# Mutating a nanobody against UPF0235 protein A3H29_11520

The target is UPF0235 protein A3H29_11520, from unclassified Acidobacteriota.

Target sequence: MLADPAAEMIAPAPGGVLLAVRIVPRAGRSGVAGIRDGALLVRVNAPPVEGAANAELIEVLARLLDVPKRAVTIVAGERSRLKRVRVEGMTVEDVNAKCRMPNAQ

Starting nanobody, numbered sequentially: QVQLVESGGGVVQPGRSLRLSCAASGSTDSIVLMGWYRQAPGKQRELVASINILLLLINYADSVKGRFTISRDNSKNTMYLQMNSLKPEDTAVYYCYARAFGGGGGSGLEAYDYWGQGTQVTVSS

Co-folded model of the target and the binder:
Amino acid sequence: MLADPAAEMIAPAPGGVLLAVRIVPRAGRSGVAGIRDGALLVRVNAPPVEGAANAELIEVLARLLDVPKRAVTIVAGERSRLKRVRVEGMTVEDVNAKCRMPNAQ
Amino acid sequence: QVQLVESGGGVVQPGRSLRLSCAASGSTDSIVLMGWYRQAPGKQRELVASINILLLLINYADSVKGRFTISRDNSKNTMYLQMNSLKPEDTAVYYCYARAFGGGGGSGLEAYDYWGQGTQVTVSS
């Protein structure tokens, strides 16, 4: 059986975590769409390469993770649908608990 | 749509080194994972090394840890596998692999696997 290189979407970092995020633009409503192929899928209404899309992503993640918006920073992929996001003040366990709960976000 | 082309395979004596290269082209901005697999005759294809592009996490098969090193250049279009201290057990066809989202203009929710054609590595005395 071909081994799947398990795609981690969360890594520990000093003072917090890094998240692998894939945005889904123009999705009809904003919120978390799931976890897939090593990325947290997040719906946004805005186009994927504008400041509005990045601001919307930060708002969605801050609400999901129950942290202030200032704790959430896009650190790579600012003009891409694939982004590396830093979240301060959380552990990998904290983020996993928040991201894997089914809920209306 | 991602295309992968390997190079650098060959025949070497045990204890020697080879460096494999994989050139990626096409929609390379959509790649989330790259890696090397190998397949020896009569065996299943197995993971050798991988790199998670977004988190920069690297994994190796136990059989190659300490001997092989996966890397990418800063352009993000070429991946390498430095293979040191080669053993006869390393003899296989080595395949470059990538997983990428949304190749070809789909909804963006699908990820696809892409494979190179393979390059032969033979380690024999």
């Amino acid at each position: 059986m071909l081994a799947d290189p398990a795609a981690e979407m969360i890594a520990p970092a000093p003072g917090g975590v890094l998240l692998a995020v894939r945005i889904v633009p123009r999705a009809g409503r904003s919120g978390v769409a799931g976890i897939r192929d090593g990325a947290l899928l997040v719906r946004v209404n805005a186009p994927p390469v504008e400041g509005a899309a990045n601001a919307e992503l930060i708002e969605v993640l801050a609400r999901l993770l129950d942290v202030p918006k200032r704790a959430v920073t896009i650190v790579a992929g600012e003009r891409s649908r694939l982004k590396r996001v830093r979240v301060e003040g959380m552990t990998v366990e904290d983020v996993n608990a928040k991201c894997r709960m089914p809920n209306a976000q | 749509q991602v295309q992968l082309v390997e190079s650098g395979g060959g025949v070497v004596q045990p204890g020697r080194s080879l460096r494999l290269s994989c050139a990626a082209s096409g929609s390379t901005d959509s790649i989330v994972l790259m890696g090397w697999y190998r397949q020896a005759p009569g065996k299943q294809r197995e993971l050798v090394a991988s790199i998670n592009i977004l988190l920069l996490l690297i994994n190796y098969a136990d059989s190659v840890k300490g001997r092989f090193t996966i890397s990418r250049d800063n352009s993000k279009n070429t991946m390498y596998l430095q293979m040191n201290s080669l053993k006869p057990e390393d003899t296989a066809v080595y395949y470059c692999y990538a997983r990428a989202f949304g190749g070809g203009g789909g909804s963006g929710l699908e990820a696809y696997d892409y494979w190179g054609q393979g390059t032969q590595v033979t380690v024999s005395s």

All structures and binding effects here are computed, not measured.

## Trial 1: L54V + G108E

What follows from shortening a CDR2 side chain and adding an acid to CDR3?

Prediction: The modelled interface improves, and this variant becomes the baseline. Binder V54 keeps leucine's packing on target A20 and L82 and its backbone hydrogen bond to R84, and now packs on R84 too. Binder E108 trades glycine's backbone hydrogen bond to target R22 for a salt bridge with R81. Either mutation could be responsible.

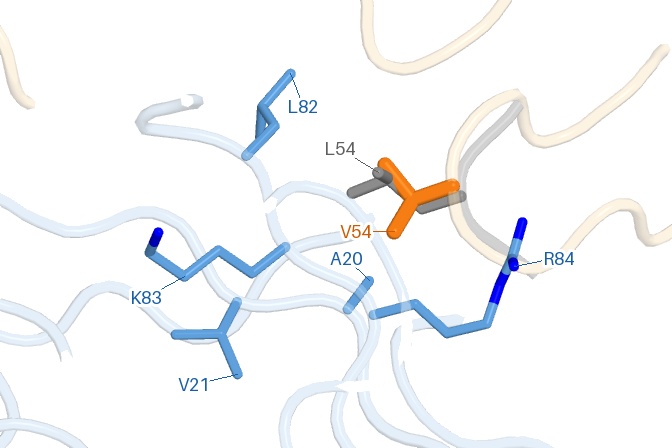
L54V near target A20, L82 and R84, with the old side chain gray, the new one orange and target residues blue. Dashes in these pictures mark polar contacts in a single prediction; some don't hold up in repeat predictions, and the text doesn't count them.

## Trial 2: V32Y + V54E

How does the binder fare with a CDR1 tyrosine and a CDR2 glutamate?

Prediction: A large loss is expected, with no reliable binding pose. Binder V32 only grazed target D37, G38 and L82, while V54 packed against A20, L82 and R84. Charge may suit that partly hydrophobic patch poorly, or tyrosine may be too bulky.

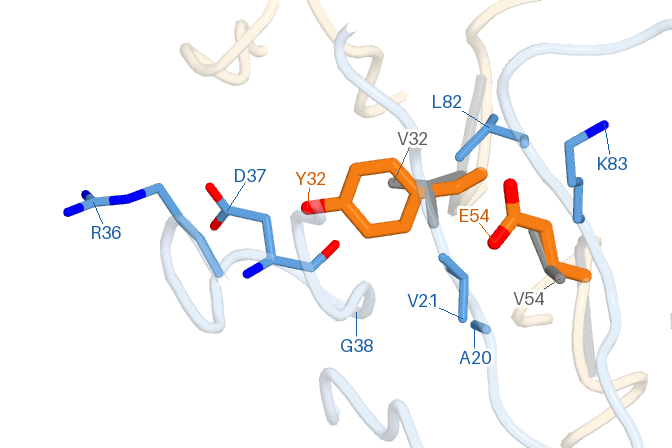
V32Y + V54E overlaid on the baseline pose, near target A20, D37, G38 and L82.

## Trial 3: L57F + F101P

What happens when CDR2 gains a ring and CDR3 gains a proline?

Prediction: The modelled interface deteriorates sharply, and the pose becomes uncertain. Binder L57 lay against target E8 and A11, and F101 against R22, A39, L41 and L82. Proline probably cannot cover that broad surface, though F57 may share the blame.

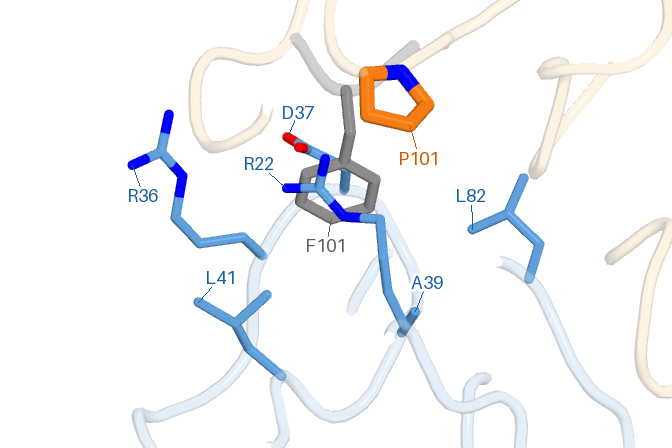
F101P near target R22, A39, L41 and L82.

## Trial 4: S30G + V54L

What does restoring leucine 54 do alongside a CDR1 glycine?

Prediction: The pair is expected to hurt. Binder residue 30 brushes target L82 either way. Binder L54 loses valine's packing on target R84, although L55 regains contact with A11. Valine may fit better, but glycine could also loosen CDR1.

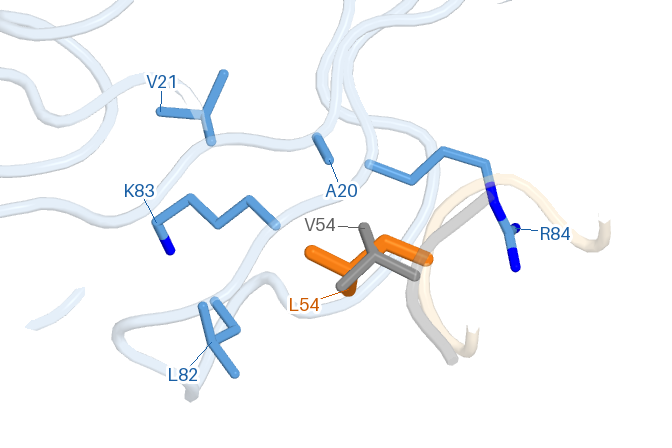
V54L near target A20, L82 and R84.

## Trial 5: R99E

What is the effect of reversing a CDR3 charge?

Prediction: This brings a large predicted loss and no dependable pose. Binder R99 formed salt bridges with target D4 and D37. Glutamate would face these acids with a like charge, so repulsion is a plausible cause.

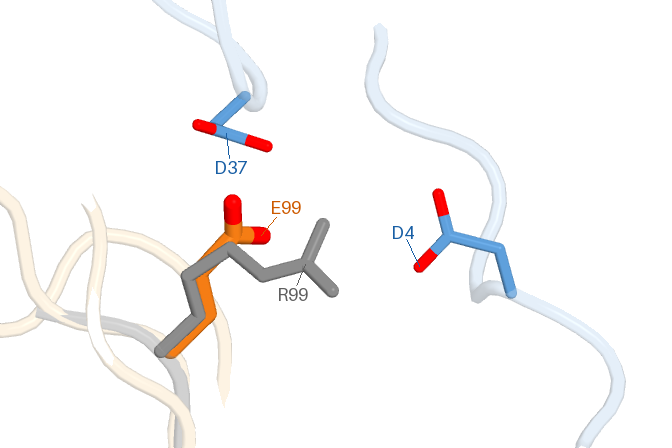
R99E overlaid on the baseline pose, near target D4 and D37.

## Trial 6: N52T + L57P

How does CDR2 respond to threonine and proline?

Prediction: The pair is expected to hurt badly, leaving the binder without a settled placement. Binder N52 hydrogen-bonded to the backbone of target E8, and L57 packed on E8 and A11. Threonine may not reach as far, and proline may distort the loop.

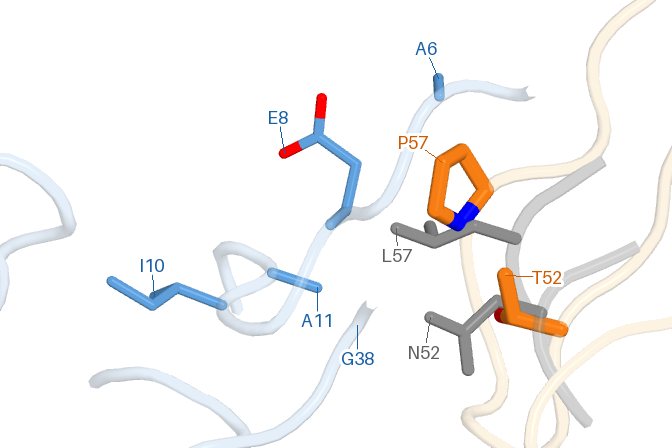
N52T + L57P overlaid on the baseline pose, near target A6, E8 and A11.

## Trial 7: L56G

What happens when this CDR2 side chain is removed?

Prediction: The modelled interface is about as good as before, and the baseline stays. Binder L56 rested on target R84, whereas glycine makes no lasting contact. That packing apparently contributes little.

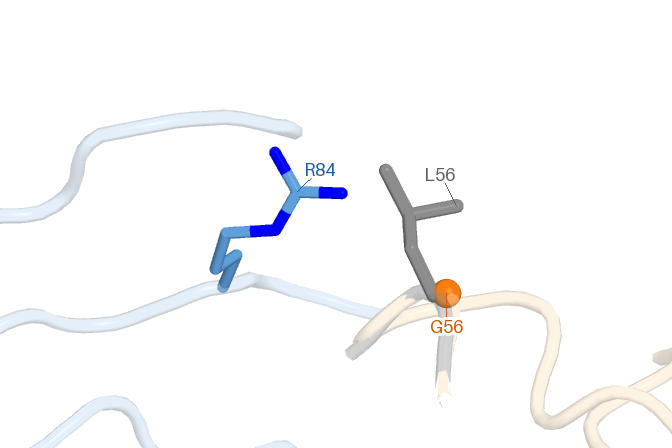
L56G near target R84.

## Trial 8: L55M + L109I

What comes of two hydrophobic swaps, in CDR2 and CDR3?

Prediction: The modelled interface deteriorates, and its pose is in doubt. Binder L55 nestled among target M9, I10, L18, L19 and A20, while L109 touched V24 and L41. Both replacements remain nonpolar, so shape may matter at one or both sites.

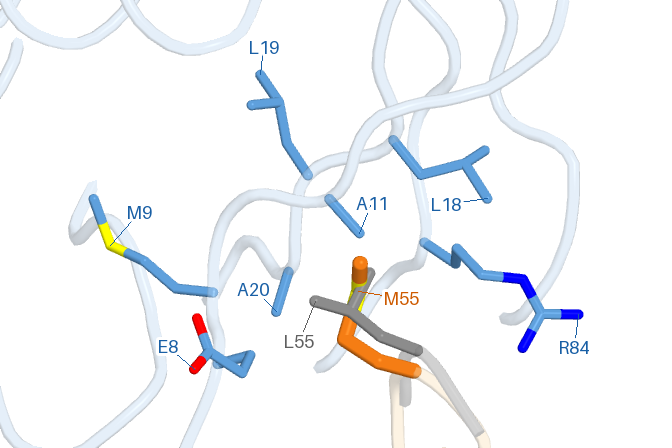
L55M near target M9, L18, L19 and A20.

## Trial 9: V32I + L55P

How do a CDR1 isoleucine and a CDR2 proline fare together?

Prediction: A severe loss is predicted, and no convincing pose emerges. Binder V32 had only marginal contacts, whereas L55 filled the hydrophobic patch around target I10 and L18. Proline is the likelier cause, being shorter and restricting the backbone, but it is not tested alone.

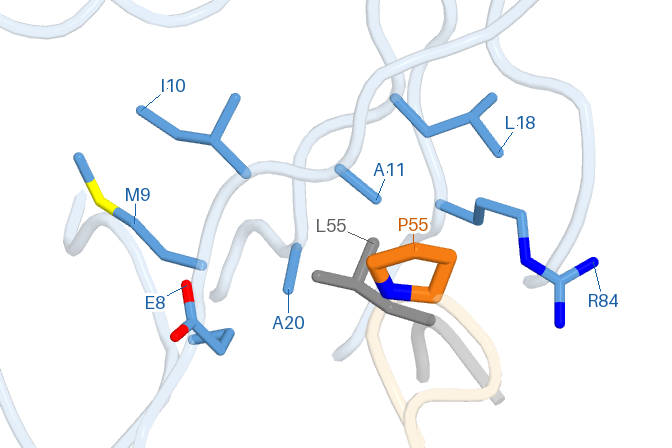
L55P overlaid on the baseline pose, near target M9, I10, L18 and A20.

## Trial 10: L56Y

What does an aromatic side chain do at this CDR2 position?

Prediction: Tyrosine is expected to hurt. It packs on target R84 as leucine did, and binder framework residue Y37 gains contact with target L2. These contacts do not explain the loss.

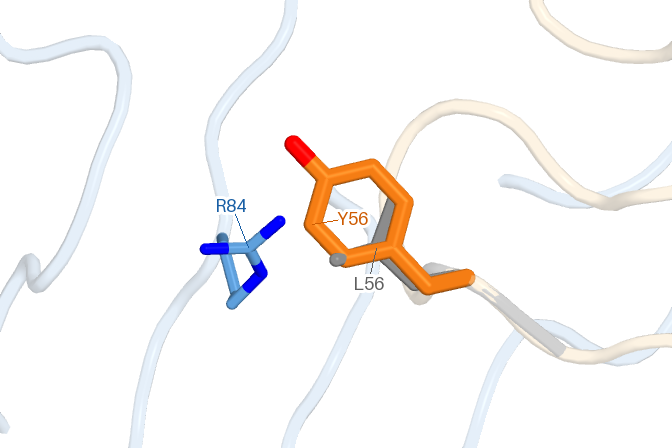
L56Y near target R84.

## Trial 11: D29E + L109R

What follows from a longer CDR1 acid and a CDR3 arginine?

Prediction: The result is a predicted loss. Binder residue 29 skims target S80 and L82 before and after. Binder R109 keeps leucine's contact with target V24 but not L41, and binder F101 loses L41 too. A charged side chain may suit this nonpolar spot poorly.

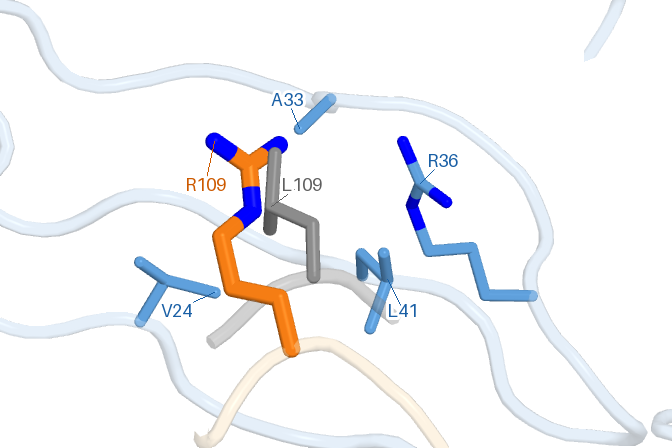
L109R near target V24, R36 and L41.

## Trial 12: L57T + L109Y

What happens when two leucines become threonine and tyrosine?

Prediction: The modelled interface improves, making this the new baseline. In CDR2, binder T57 gives up packing on target E8 and only grazes A11. In CDR3, Y109 retains target V24 and L41, adds A33 and R43, and makes a backbone hydrogen bond to R36. The wider coverage could help, but so could the smaller residue at 57.

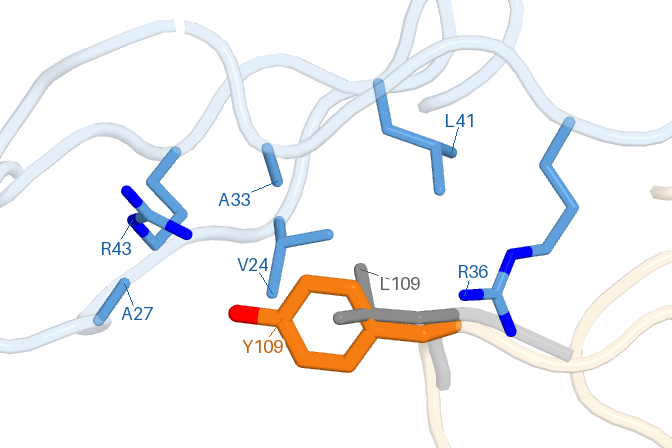
L109Y near target V24, A33, R36, L41 and R43.

## Trial 13: D29Y + I31V

How much do these two CDR1 mutations matter?

Prediction: They are expected to hurt substantially. Binder D29 and I31 both brushed target L82; V31 still does, while Y29 has no stable contact. Elsewhere, binder R45 gains packing on target L2, and binder R99 a salt bridge with target D4. The contacts leave the loss unexplained.

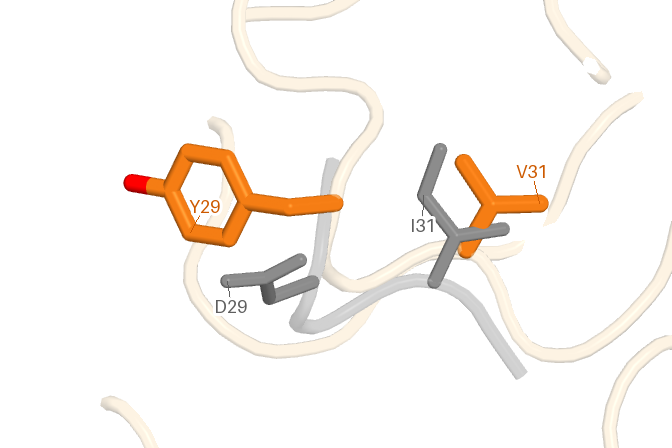
D29Y + I31V, with no target residue close enough to draw.

## Trial 14: L55N

What does a polar side chain of similar size do here in CDR2?

Prediction: The modelled interface deteriorates greatly, with no trustworthy pose. Binder L55 packed on target M9, I10, L18, L19 and A20, where an amide would probably lose water without finding good partners. This single mutation shows the position's importance in the model.

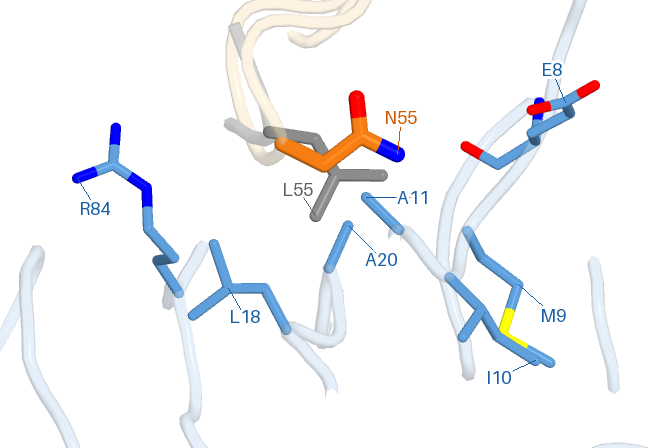
L55N overlaid on the baseline pose, near target M9, I10, L18 and A20.

## Trial 15: I53S

What is the effect of a small, polar residue at this CDR2 position?

Prediction: Serine is expected to help and joins the baseline. Binder I53 made only glancing contact with target R84, and S53 makes no persistent contact. No new interaction explains the gain, which may arise within the loop.

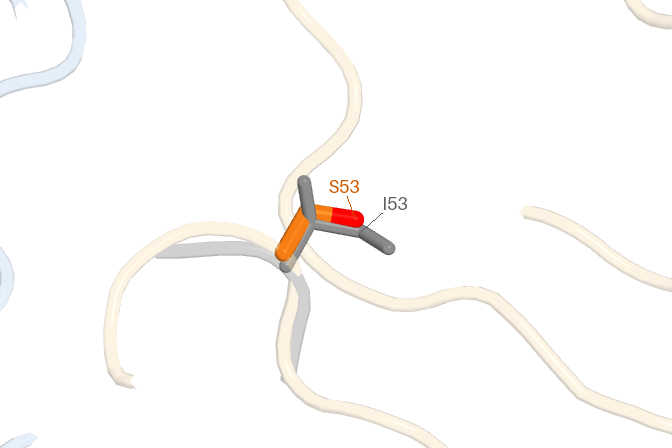
I53S, with no target residue close enough to draw.

## Trial 16: Y97K + R99Y

What happens when CDR3 gains a lysine and exchanges arginine for tyrosine?

Prediction: There is a predicted gain, and both mutations carry forward. Binder residue 97 has no steady target contact in either form. Binder Y99 packs on target D37 without arginine's salt bridge, which is evidently dispensable here. Binder V32 gains packing on target L82, and binder L33 on target D37 and G38, while binder L56 leaves target R84. Closer seating of CDR1 may be the benefit, but neither mutation can be credited alone.

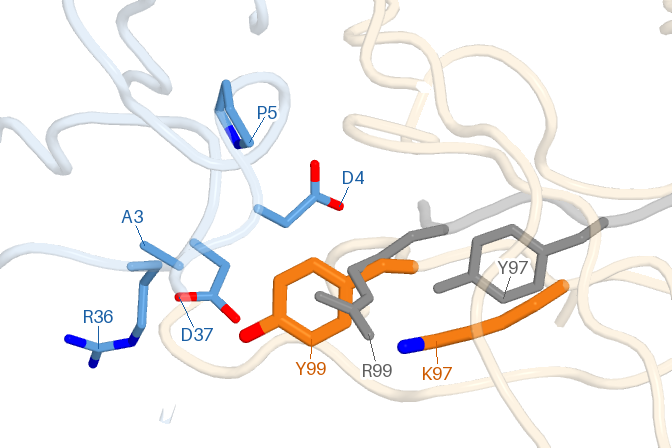
Y97K + R99Y near target D4, R36 and D37.

## Trial 17: N52L

How does a nonpolar replacement for this CDR2 amide fare?

Prediction: A steep loss is expected, and the pose is no longer reliable. In the baseline, binder N52 packs on target A6 and hydrogen-bonds to the backbones of A6 and G38. Leucine's side chain cannot form those bonds, which probably accounts for the loss.

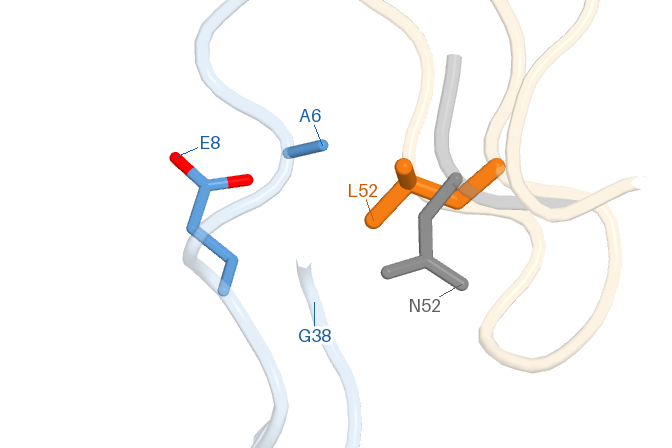
N52L near target A6, E8 and G38.

## Trial 18: Y109L

What does returning this CDR3 position to leucine do?

Prediction: The modelled interface holds roughly level, and the baseline keeps tyrosine. Binder L109 retains packing on target L41 and the backbone bond to R36, but loses V24, A33 and R43. Binder E108 gains a salt bridge with target R22 while losing V24, and binder L33 and N52 lose target G38. Tyrosine's extra contacts seem optional, which suggests that L57T contributed in trial 12.

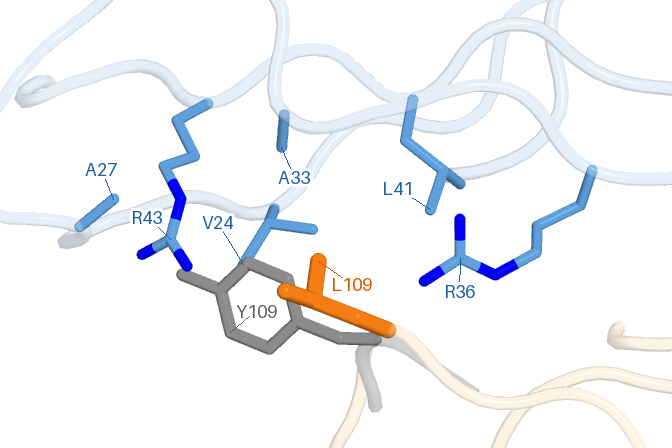
Y109L near target V24, A33, L41 and R43.

## Trial 19: T57Y

What follows from enlarging this CDR2 side chain?

Prediction: The mutation is expected to hurt. Binder T57 lightly touched target P5, A6 and A11. Y57 packs on A6, but binder L33 loses target A6 and G38, and binder N52 loses its bond to target G38. The ring may displace more useful contacts.

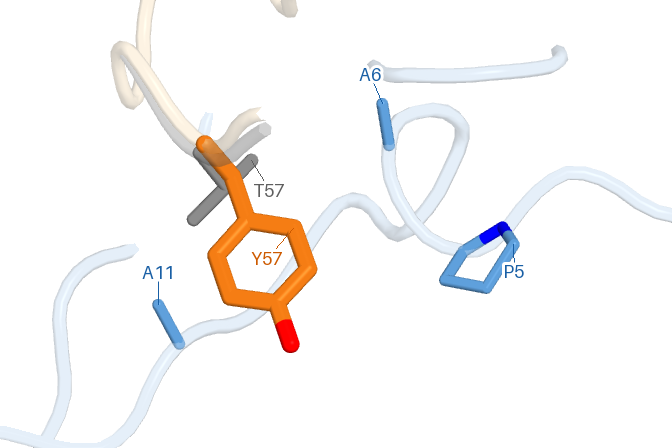
T57Y near target P5, A6 and A11.

## The resulting design

The best design comes from trial 16 and carries I53S + L54V + L57T + Y97K + R99Y + G108E + L109Y. Its modelled interface is far better than the starting one and is predicted with confidence.

Final sequence: QVQLVESGGGVVQPGRSLRLSCAASGSTDSIVLMGWYRQAPGKQRELVASINSVLLTINYADSVKGRFTISRDNSKNTMYLQMNSLKPEDTAVYYCKAYAFGGGGGSEYEAYDYWGQGTQVTVSS

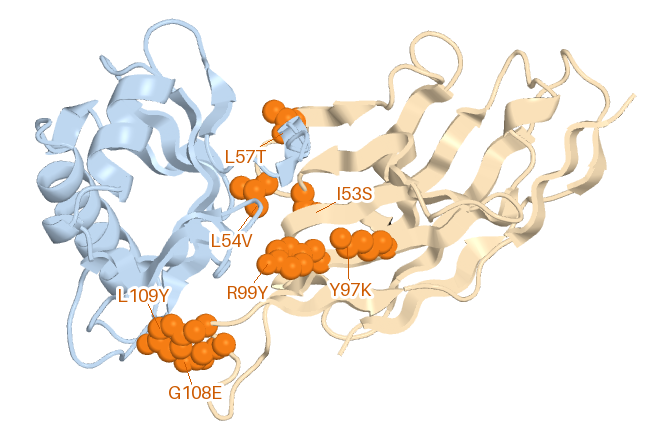
The final complex, with the target pale blue, the binder pale orange and side chains that differ from the start as orange spheres.

## What this target wants from a binder

The predictions favor a CDR2 that combines hydrophobic packing with backbone recognition. Binder L55 covers target M9, I10 and L18 through A20, and V54 offers a compact nonpolar side chain to target A20, L82 and R84. Binder N52 supplies an amide for the backbones of target A6 and G38. Small residues suit binder positions 53 and 57, while 56 tolerates glycine.

In CDR3, the favored design places F101 across target R22, R36, A39, L41 and L82, E108 beside target R81, and Y99 against target D37. Leucine or tyrosine serves at binder position 109, against target L41. Binder V32 and L33 add nonpolar packing around target G38, and binder S50 and N59 hydrogen-bond to target D4. Several of these preferences rest only on contacts or paired mutations.

The single mutations argue against an acid at binder position 99, a polar residue at 55, loss of the amide at 52, and tyrosine at 56 or 57. Prolines at 55, 57 and 101, glutamate at 54 and arginine at 109 also appear in predicted losses, though each came with a second mutation.